# Antibody mutations at the surface of TusA

The antibody Fv discussed here covers a patch of the sulfurtransferase TusA where helices rich in charged side chains meet loops bearing methionine and proline. All structures and binding outcomes below come from computation rather than measurement.

Target sequence: MSVVKPVLTVDVRGEMCPMPVLKTRQAITQINIGDVIEVLATDPASKSDLESWARKTGNKIVAVEEAETQAGVYRFLIQRLR

Starting antibody: VH: QVQLQESGPGLVKPSETLSLTCTVSGFSISNSLIHWVRQAPGKGLEWLGVIGVNGPPIYNTPFTSRLTISVDTSKNQFSLKLSSVTAADTAVYYCARRGEIPGLHWGQGTLVTVSS VL: EIVLTQSPDFQSVTPKEKVTITCRASQSDVYGLHWYQQKPDQSPKLLISHDEELLSGIPSRFSGSGSGTDFTLTINSLEAEDAATYYCQQTEDLPYTFGQGTKLEIK

This is the structural model for those sequences.
């Protein structure tokens, strides 16, 4: 993803559901509409939780990446649209 | 194959401590949260608490004074202890795993009856 | 704490008919709502995660939806084996909570 750089990083590695979504929700209210945040998580439930949360709130997950050398580390890029 | 199996004494006397184990296989416990849920006969489901390998357990508020949940990673076992039991604690007790799918995958459950 | 209220508590149903069970959440836009089926003397079985995502191996006659505070489990053509108690659950906030259950029986 070379077009947009995140304006904020939410590091929730080591935290368990529901904390990754709660902290993402808090962070997204602090950025402008159109901006992107980065979320780093290790809880395996985070992917489906964040996808559902984005769908319910009208925000967009623009990328999801897994770190190949650290299995279970997920990197999300989430654009605020509302 | 993900498997969870609860085991315990079946019968516990009032005022004593209920002790259960959940033996797990088919997944890495370092990546998993194990939940405990109970169901009194003919009643609904009641969430008791959750534990992962790397953090303290989290308990439902009514149980914080009586409930202890723990893990023994060398045995792939999770444990539940509930102290000072009464007839109201009679239930089927389940352990359940939360992995990548955010819902719960349940063990078979074990009935514990609290009776003199 | 998020309270889940199911409706109806009990329903007597005819095979092949459409059945709808509702779950109302005490707050809007719950993202982590799931549906379980429990047959007598069995553990609950996850059917649908995140209000609409059907789990692998679950028959396609089951579906779910949700908007605002209202969530719905639908069985489009009831089979006799679907007689069971159904629960909604939320995993959005601790403590996790369940609806009180909806029991379906065959007429």
């Amino acid at each position: 993803m070379s077009v947009v750089k995140p304006v904020l990083t939410v590091d929730v590695r080591g935290e368990m559901c529901p904390m990754p979504v709660l902290k993402t929700r808090q962070a997204i209210t602090q950025i402008n509409i159109g901006d992107v945040i980065e979320v780093l998580a290790t809880d395996p439930a985070s992917k489906s939780d964040l996808e559902s949360w984005a769908r319910k709130t009208g925000n967009k997950i623009v990328a999801v990446e897994e770190a190949e050398t650290q299995a279970g580390v997920y990197r999300f890029l989430i654009q605020r649209l509302r | 194959q993900v498997q969870l199996q609860e085991s315990g004494p079946g019968l516990v006397k009032p005022s004593e401590t209920l002790s259960l184990t959940c033996t797990v296989s088919g997944f890495s416990i370092s990546n998993s949260l194990i939940h405990w849920v109970r169901q009194a006969p003919g009643k609904g489901l009641e969430w008791l608490g959750v534990i992962g390998v790397n953090g303290p357990p989290i308990y439902n508020t009514p149980f914080t004074s009586r409930l202890t949940i723990s893990v023994d990673t060398s045995k792939n076992q999770f444990s539940l202890k509930l102290s000072s039991v009464t007839a109201a604690d009679t239930a089927v007790y389940y352990c359940a795993r939360r992995g990548e799918i955010p819902g719960l995958h349940w063990g078979q459950g074990t009935l514990v009856t609290v009776s003199s | 704490e998020i309270v889940l209220t199911q409706s109806p508590d009990f329903q007597s149903v005819t095979p092949k008919e459409k059945v709808t069970i509702t779950c109302r959440a005490s707050q809007s836009d719950v993202y982590g709502l799931h549906w379980y089926q429990q047959k007598p003397d069995q553990s609950p079985k996850l059917l649908i995660s995140h209000d609409e995502e059907l789990l692998s191996g679950i028959p396609s006659r089951f579906s779910g939806s949700g908007s605002g505070t209202d969530f719905t489990l639908t069985i489009n053509s009831l089979e006799a084996e679907d007689a069971a108690t159904y629960y909604c659950q939320q995993t959005e906030d601790l403590p996790y909570t369940f609806g009180q259950g909806t029991k379906l029986e065959i007429k």

Numbering is sequential along each chain. Each mutant is made from, and compared with, the best design so far, initially the starting antibody.

## Heavy-chain Arg98 to Gln, light-chain Asp29 to Thr

Heavy-chain Arg98 forms a salt bridge with target Asp49, and light-chain Asp29 grazes target Lys56. What happens when both become neutral?

Predicted affinity falls. The mutant's placement is uncertain, but glutamine cannot preserve the salt bridge, which is a plausible cause.

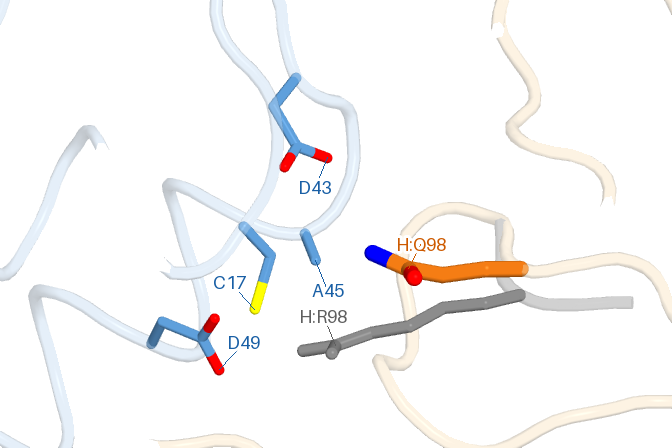
Heavy-chain Arg98 to Gln near target Asp49, with the old side chain gray, the new one orange and target residues blue. These views use one predicted model apiece and draw its polar contacts as dashes; some don't hold up in repeat predictions, and the text doesn't count them.

## Heavy-chain Glu100 to Ile and Pro102 to Tyr, light-chain His50 to Gln

Heavy-chain Glu100 rests against target Pro44, and heavy-chain Pro102 brushes target Ser48. Light-chain His50 contacts target Ser48 and Ser52 and hydrogen-bonds to Asp49 and the Arg55 backbone. How do their replacements fare?

Computed binding drops sharply, with no reliable structure. Disrupting the histidine's hydrogen bonds may contribute.

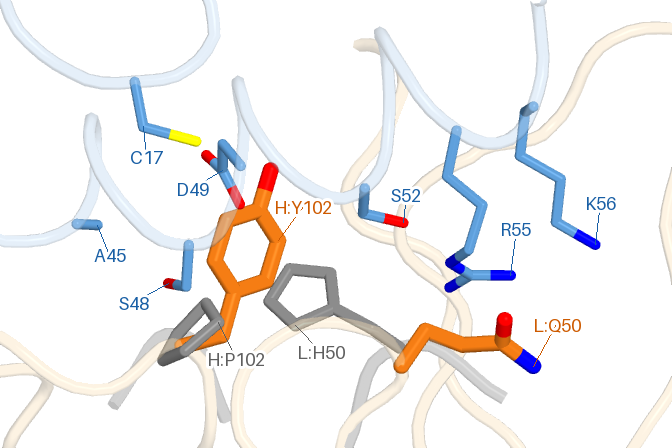
Light-chain His50 to Gln and heavy-chain Pro102 to Tyr, overlaid on the earlier pose near target Ser48 and Asp49.

## Heavy-chain Arg98 to Asp, light-chain Thr91 to Ser

Heavy-chain Arg98 pairs with target Asp49, while light-chain Thr91 skims target Cys17 and Pro18. What follows from reversing the charge and trimming the threonine?

A weaker binder is expected. Its contacts are unresolved, though the new aspartate could repel target Asp49.

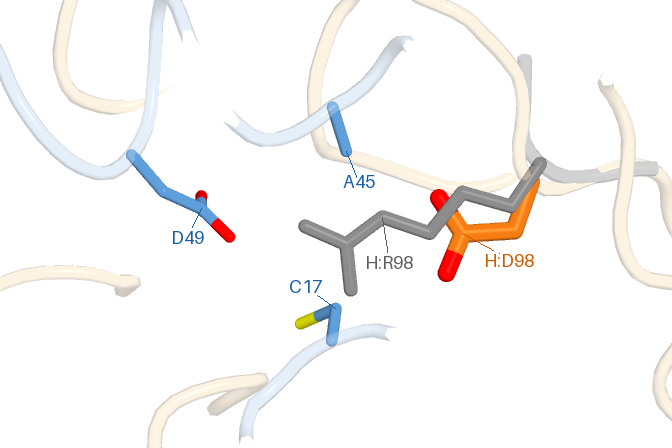
Heavy-chain Arg98 to Asp, overlaid on the earlier pose near target Ala45 and Asp49.

## Heavy-chain Glu100 to Leu, light-chain Val30 to Thr

Heavy-chain Glu100 lies against target Pro44, and light-chain Val30 just reaches target Lys56. Does making the first nonpolar and the second polar help?

The pair is predicted to weaken binding. No dependable pose emerges, and the old contacts do not explain the loss.

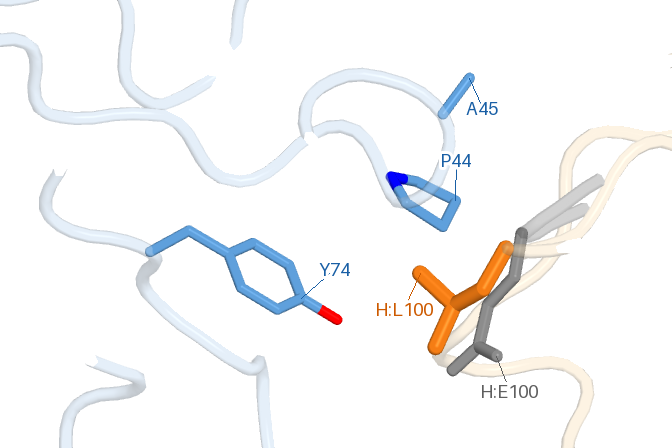
Heavy-chain Glu100 to Leu beside target Pro44, Ala45 and Tyr74.

## Light-chain Asp29 to Gly and Tyr31 to Arg

Light-chain Asp29 lightly touches target Lys56. Light-chain Tyr31 nestles among target Val21, Asp49, Ser52 and Trp53, with a backbone hydrogen bond to Ser52. Can glycine and arginine serve here?

Computed binding goes down. The geometry is unsettled, but flexible, charged arginine probably replaces the ring's packing poorly.

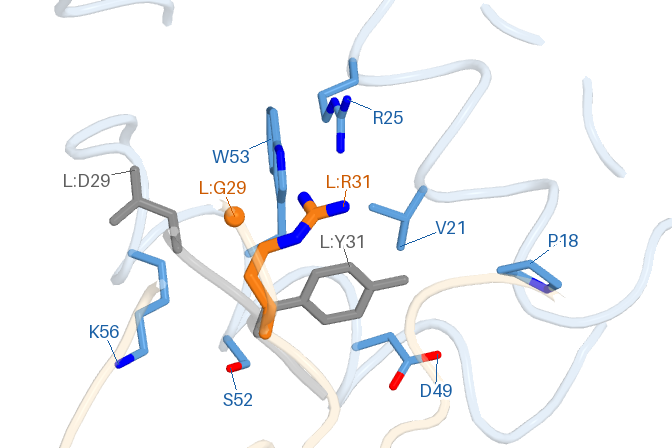
Light-chain Tyr31 to Arg and Asp29 to Gly, overlaid on the earlier pose near target Val21, Trp53 and Lys56.

## Heavy-chain Arg98 to Met and Glu100 to Phe, light-chain Tyr31 to Phe

Heavy-chain Arg98 and Glu100 meet target Asp49 and Pro44 respectively, and light-chain Tyr31 sits against target Val21 and Trp53. What if all three turn nonpolar?

Predicted affinity falls steeply, leaving no trustworthy pose. The missing salt bridge is a suspect, although the mutations' effects cannot be separated.

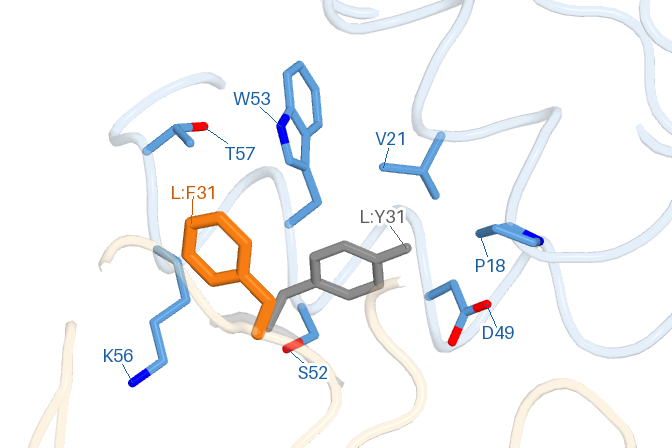
Light-chain Tyr31 to Phe, overlaid on the earlier pose near target Val21, Asp49 and Trp53.

## Heavy-chain Gly99 to Ile, light-chain Val30 to Asp

Heavy-chain Gly99 grazes target Pro44 and Ala45, as light-chain Val30 does target Lys56. Do these positions accept bulk and charge?

This mutant is far inferior by the score and cannot be placed reliably. Isoleucine may crowd or distort CDR-H3, since glycine permits backbone shapes that branched residues resist.

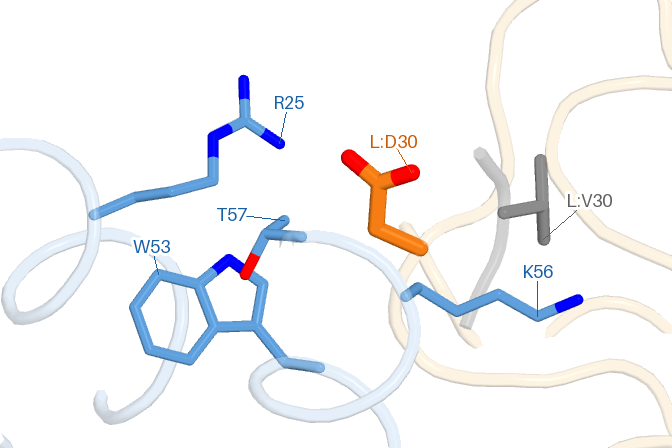
Light-chain Val30 to Asp, overlaid on the earlier pose near target Arg25 and Lys56.

## Heavy-chain Ile29 to Leu, Ile34 to Trp and Arg98 to Ser

Neither isoleucine steadily touches TusA, whereas heavy-chain Arg98 bridges to target Asp49. What does changing them together do?

Predicted affinity declines, and the pose is uncertain. Short, neutral serine gives up the bridge, and tryptophan might also disturb the antibody's own packing.

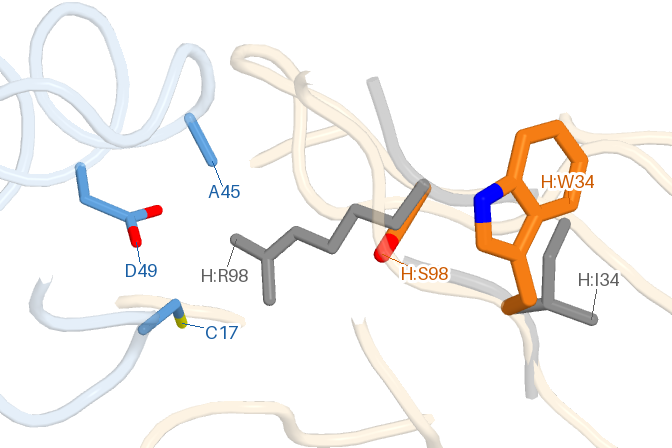
Heavy-chain Arg98 to Ser and Ile34 to Trp, overlaid on the earlier pose with target Ala45 and Asp49.

## Heavy-chain Glu100 to Trp, light-chain Asp51 to Glu and Leu94 to Glu

Heavy-chain Glu100 contacts target Pro44, light-chain Asp51 pairs with target Arg55 and Lys56, and light-chain Leu94 leans on target Pro18. How does this combination compare?

It is expected to be a much weaker binder. Its contacts are unknown, but a longer acid could misalign the salt bridges, and glutamate seems a poor partner for proline.

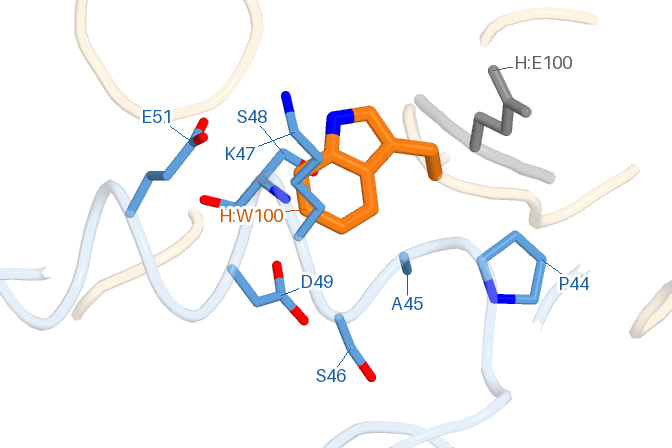
Heavy-chain Glu100 to Trp, overlaid on the earlier pose near target Pro44 and Lys47.

## Heavy-chain Leu33 to Gly, light-chain Tyr31 to Arg and Asp51 to Leu

Heavy-chain Leu33 touches target Met16, light-chain Tyr31 lies against target Val21 and Trp53, and light-chain Asp51 bridges to target Arg55 and Lys56. Are they replaceable?

Computed binding decreases, so the starting antibody remains the best design so far. Lost packing and charge pairing are likely reasons, though no firm structure shows this.

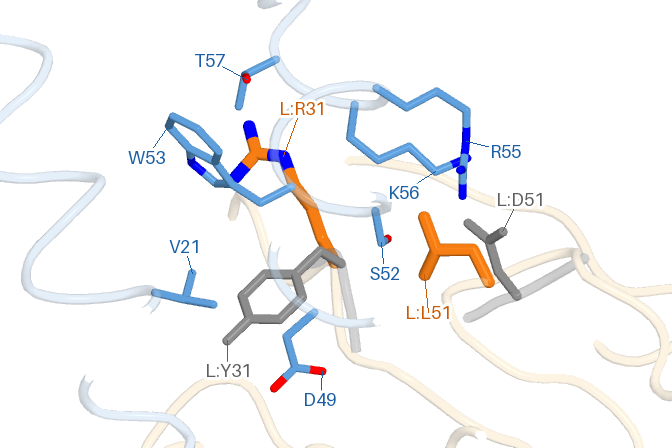
Light-chain Tyr31 to Arg and Asp51 to Leu near target Trp53, Arg55 and Lys56.

## Heavy-chain Glu100 to Phe, light-chain Glu92 to Ile

Heavy-chain Glu100 rests on target Pro44, and light-chain Glu92 forms a salt bridge with target Arg25. What if both acids become hydrophobic?

Predicted affinity rises, and both mutations carry forward. Heavy-chain Phe100 packs against target Pro44 and Tyr74, while light-chain Ile92 only skims target Pro18. Target Arg55 loses its hydrogen bond with light-chain His50 and its packing with light-chain Glu52.

The ring's added packing probably outweighs these losses. The earlier mutant with this phenylalanine also changed heavy-chain Arg98 and light-chain Tyr31, which may have masked a benefit.

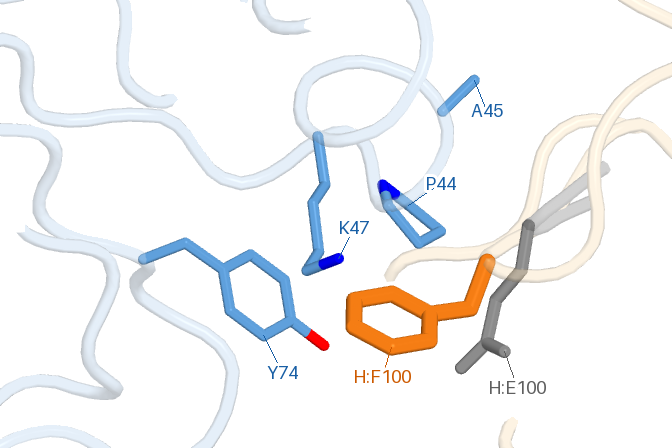
Heavy-chain Glu100 to Phe beside target Pro44, Lys47 and Tyr74.

## Heavy-chain Leu33 to Tyr and Gly55 to Arg, light-chain Ile92 to Glu

Heavy-chain Leu33 contacts target Met16, heavy-chain Gly55 has no steady partner, and light-chain Ile92 brushes target Pro18. What comes of enlarging the first two and restoring the glutamate?

Computed binding goes up, making this the best design so far. Heavy-chain Tyr33 lies against target Met16 and Asp43, and both it and heavy-chain Arg55 hydrogen-bond to the backbone of target Gly14. Light-chain Glu92 only grazes target Pro18 and Arg25. Heavy-chain Asn31 now meets target Thr42, and the lost contacts with target Arg55 return.

Anchoring the loop backbone plausibly helps, but no single mutation can take the credit.

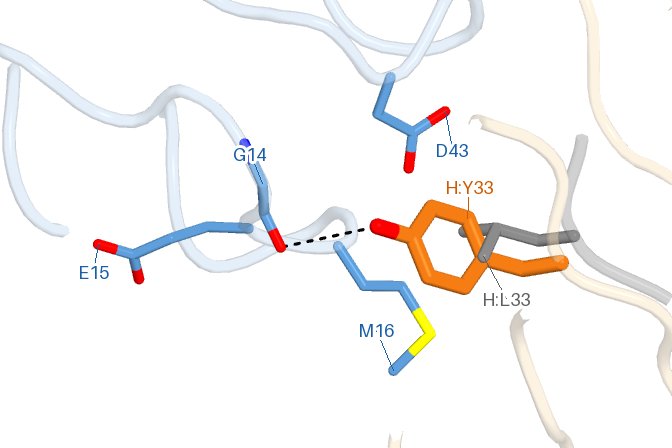
Heavy-chain Leu33 to Tyr beside target Gly14, Met16 and Asp43.

## Light-chain Val30 to Ile and Glu53 to Trp

Light-chain Val30 and Glu53 make only glancing contact with target Lys56 and Arg55, respectively. How do larger, hydrophobic side chains fare?

They are predicted to strengthen binding, and both are kept. Light-chain Ile30 still just reaches target Lys56, whereas light-chain Trp53 spreads across target Ser48, Glu51 and Ser52. The broad ring covering the helix is the likelier contributor, though it is not tested alone.

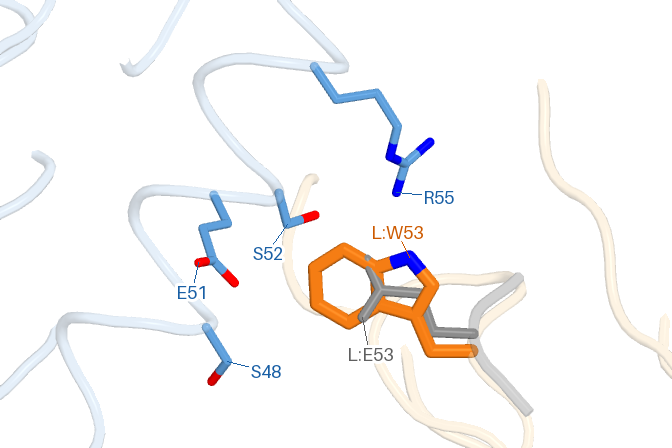
Light-chain Glu53 to Trp beside target Ser48, Glu51 and Ser52.

## Heavy-chain Arg98 to Ile and Phe100 to Glu

Heavy-chain Arg98 now touches target Ala45 besides pairing with Asp49, and heavy-chain Phe100 contacts target Pro44, Lys47 and Tyr74. Can isoleucine and the original glutamate stand in?

Predicted affinity plunges. No clear pose results, but removing the salt bridge and aromatic packing together probably loosens the hold of CDR-H3.

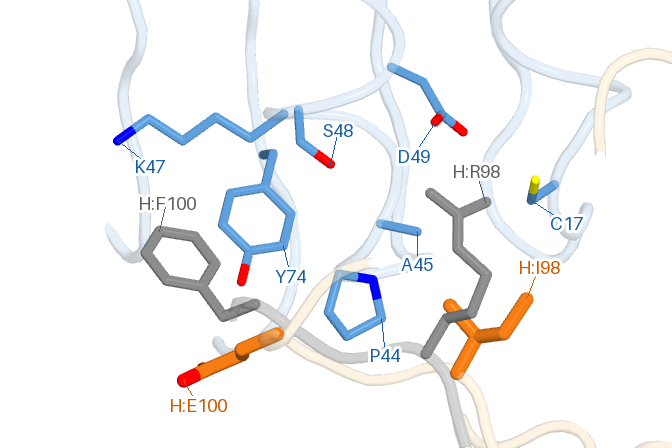
Heavy-chain Arg98 to Ile and Phe100 to Glu near target Pro44, Asp49 and Tyr74.

## Heavy-chain Asn31 to Gly and Tyr33 to Glu, light-chain Leu94 to Phe

Heavy-chain Asn31 meets target Thr42, heavy-chain Tyr33 engages target Gly14, Met16 and Asp43, and light-chain Leu94 skims target Met16 and Pro18. What does reshaping this region do?

The mutant is expected to bind far more weakly. Its structure is uncertain, but glutamate would sacrifice the ring's packing and might repel target Asp43.

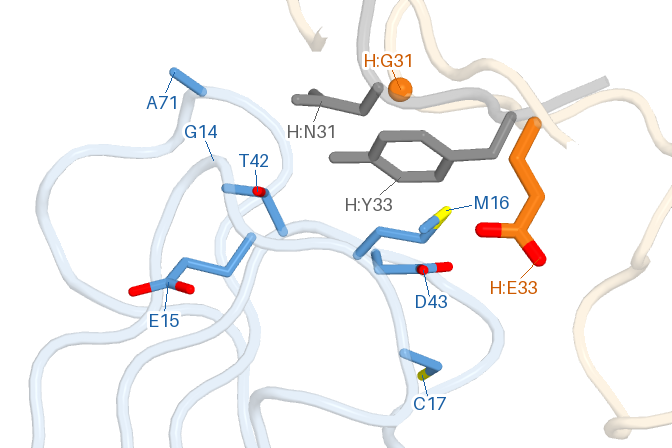
Heavy-chain Tyr33 to Glu and Asn31 to Gly, overlaid on the earlier pose near target Met16, Thr42 and Asp43.

## Heavy-chain Asn31 to Arg and Arg98 to Gln

Heavy-chain Asn31 rests on target Thr42, while heavy-chain Arg98 engages target Ala45 and Asp49. What happens when one position gains an arginine and the other loses it?

Computed binding falls a long way. Heavy-chain Arg31 touches target Gly72 and hydrogen-bonds to Tyr74, but heavy-chain Gln98 merely brushes target Cys17, Asp43 and Ala45. Light-chain Gly66 and Tyr96 gain hydrogen bonds to target Lys56 and Cys17. Meanwhile, heavy-chain Tyr33, Phe100 and Pro102 lose their respective contacts with target Gly14, Lys47 and Ser48.

The new contacts apparently cannot make up for the salt bridge and the neighbouring losses.

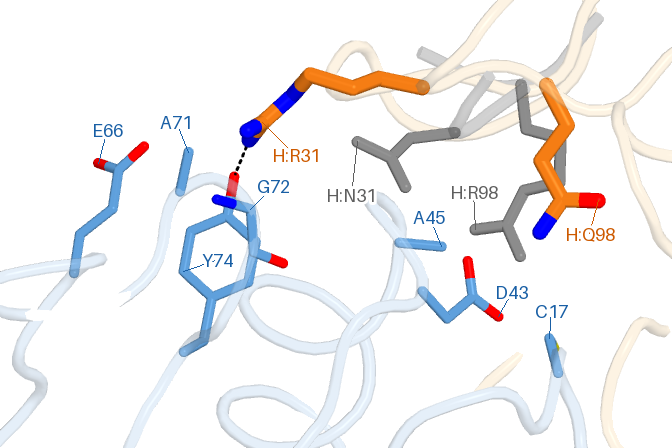
Heavy-chain Asn31 to Arg and Arg98 to Gln near target Asp49 and Tyr74, with the old binder overlaid on the new pose.

## Heavy-chain Asn31 to Met, light-chain His50 to Gln

Heavy-chain Asn31 contacts target Thr42. Light-chain His50 lies on target Ser48 and Ser52, hydrogen-bonding to Asp49 and Arg55. Do methionine and glutamine suit these sites?

This mutant is far inferior by the score, and its placement is unreliable. Both mutants with light-chain Gln50 fare badly, suggesting that the histidine ring matters, though each carries other mutations.

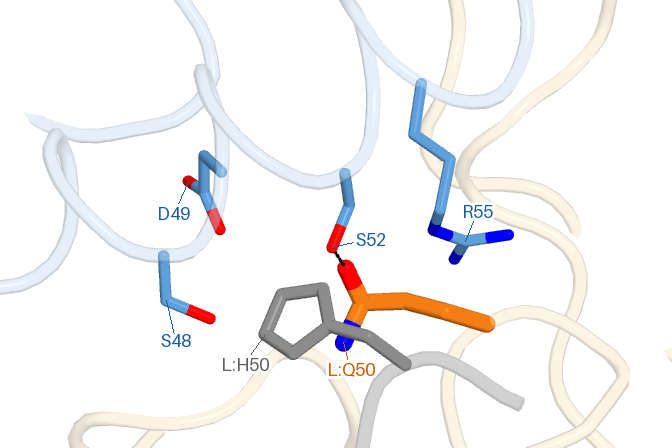
Light-chain His50 to Gln beside target Ser48, Asp49, Ser52 and Arg55.

## What TusA wants from a binder

The best design overall combines heavy-chain Leu33 to Tyr, Gly55 to Arg and Glu100 to Phe with light-chain Val30 to Ile and Glu53 to Trp. Its interface is modelled with confidence, and it is predicted to bind far more strongly than the starting antibody.

Final sequence: VH: QVQLQESGPGLVKPSETLSLTCTVSGFSISNSYIHWVRQAPGKGLEWLGVIGVNRPPIYNTPFTSRLTISVDTSKNQFSLKLSSVTAADTAVYYCARRGFIPGLHWGQGTLVTVSS VL: EIVLTQSPDFQSVTPKEKVTITCRASQSDIYGLHWYQQKPDQSPKLLISHDEWLLSGIPSRFSGSGSGTDFTLTINSLEAEDAATYYCQQTEDLPYTFGQGTKLEIK

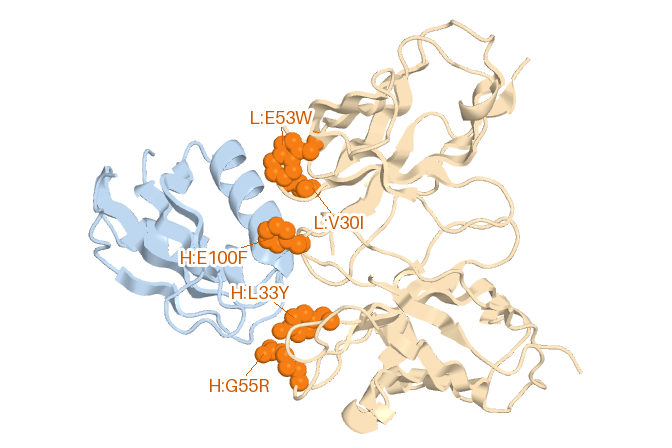
The whole final complex, with TusA pale blue, the antibody pale orange and side chains that differ from the start as orange spheres.

The predictions favor surrounding target Asp49 with a positive charge from heavy-chain Arg98, a hydrogen-bonding ring from light-chain His50 and aromatic packing from light-chain Tyr31. Nearby, the acids at light-chain positions 51, 52 and 92 complement the target's basic Arg55, Lys56 and Arg25.

Around that core, the favored designs add aromatic side chains: heavy-chain Phe100 against target Pro44 and Tyr74, heavy-chain Tyr33 against target Met16, and light-chain Trp53 along the helix at target Ser48 to Ser52. Heavy-chain Tyr33 and Arg55 also supply hydrogen bonds to the backbone of target Gly14.

The predictions argue against replacing heavy-chain Arg98 or light-chain Tyr31, His50 or Asp51, and against bulk at heavy-chain position 99 or an acid at heavy-chain position 33. Because every mutant changes several residues, these preferences are inferences, with the most repeated evidence behind keeping heavy-chain Arg98.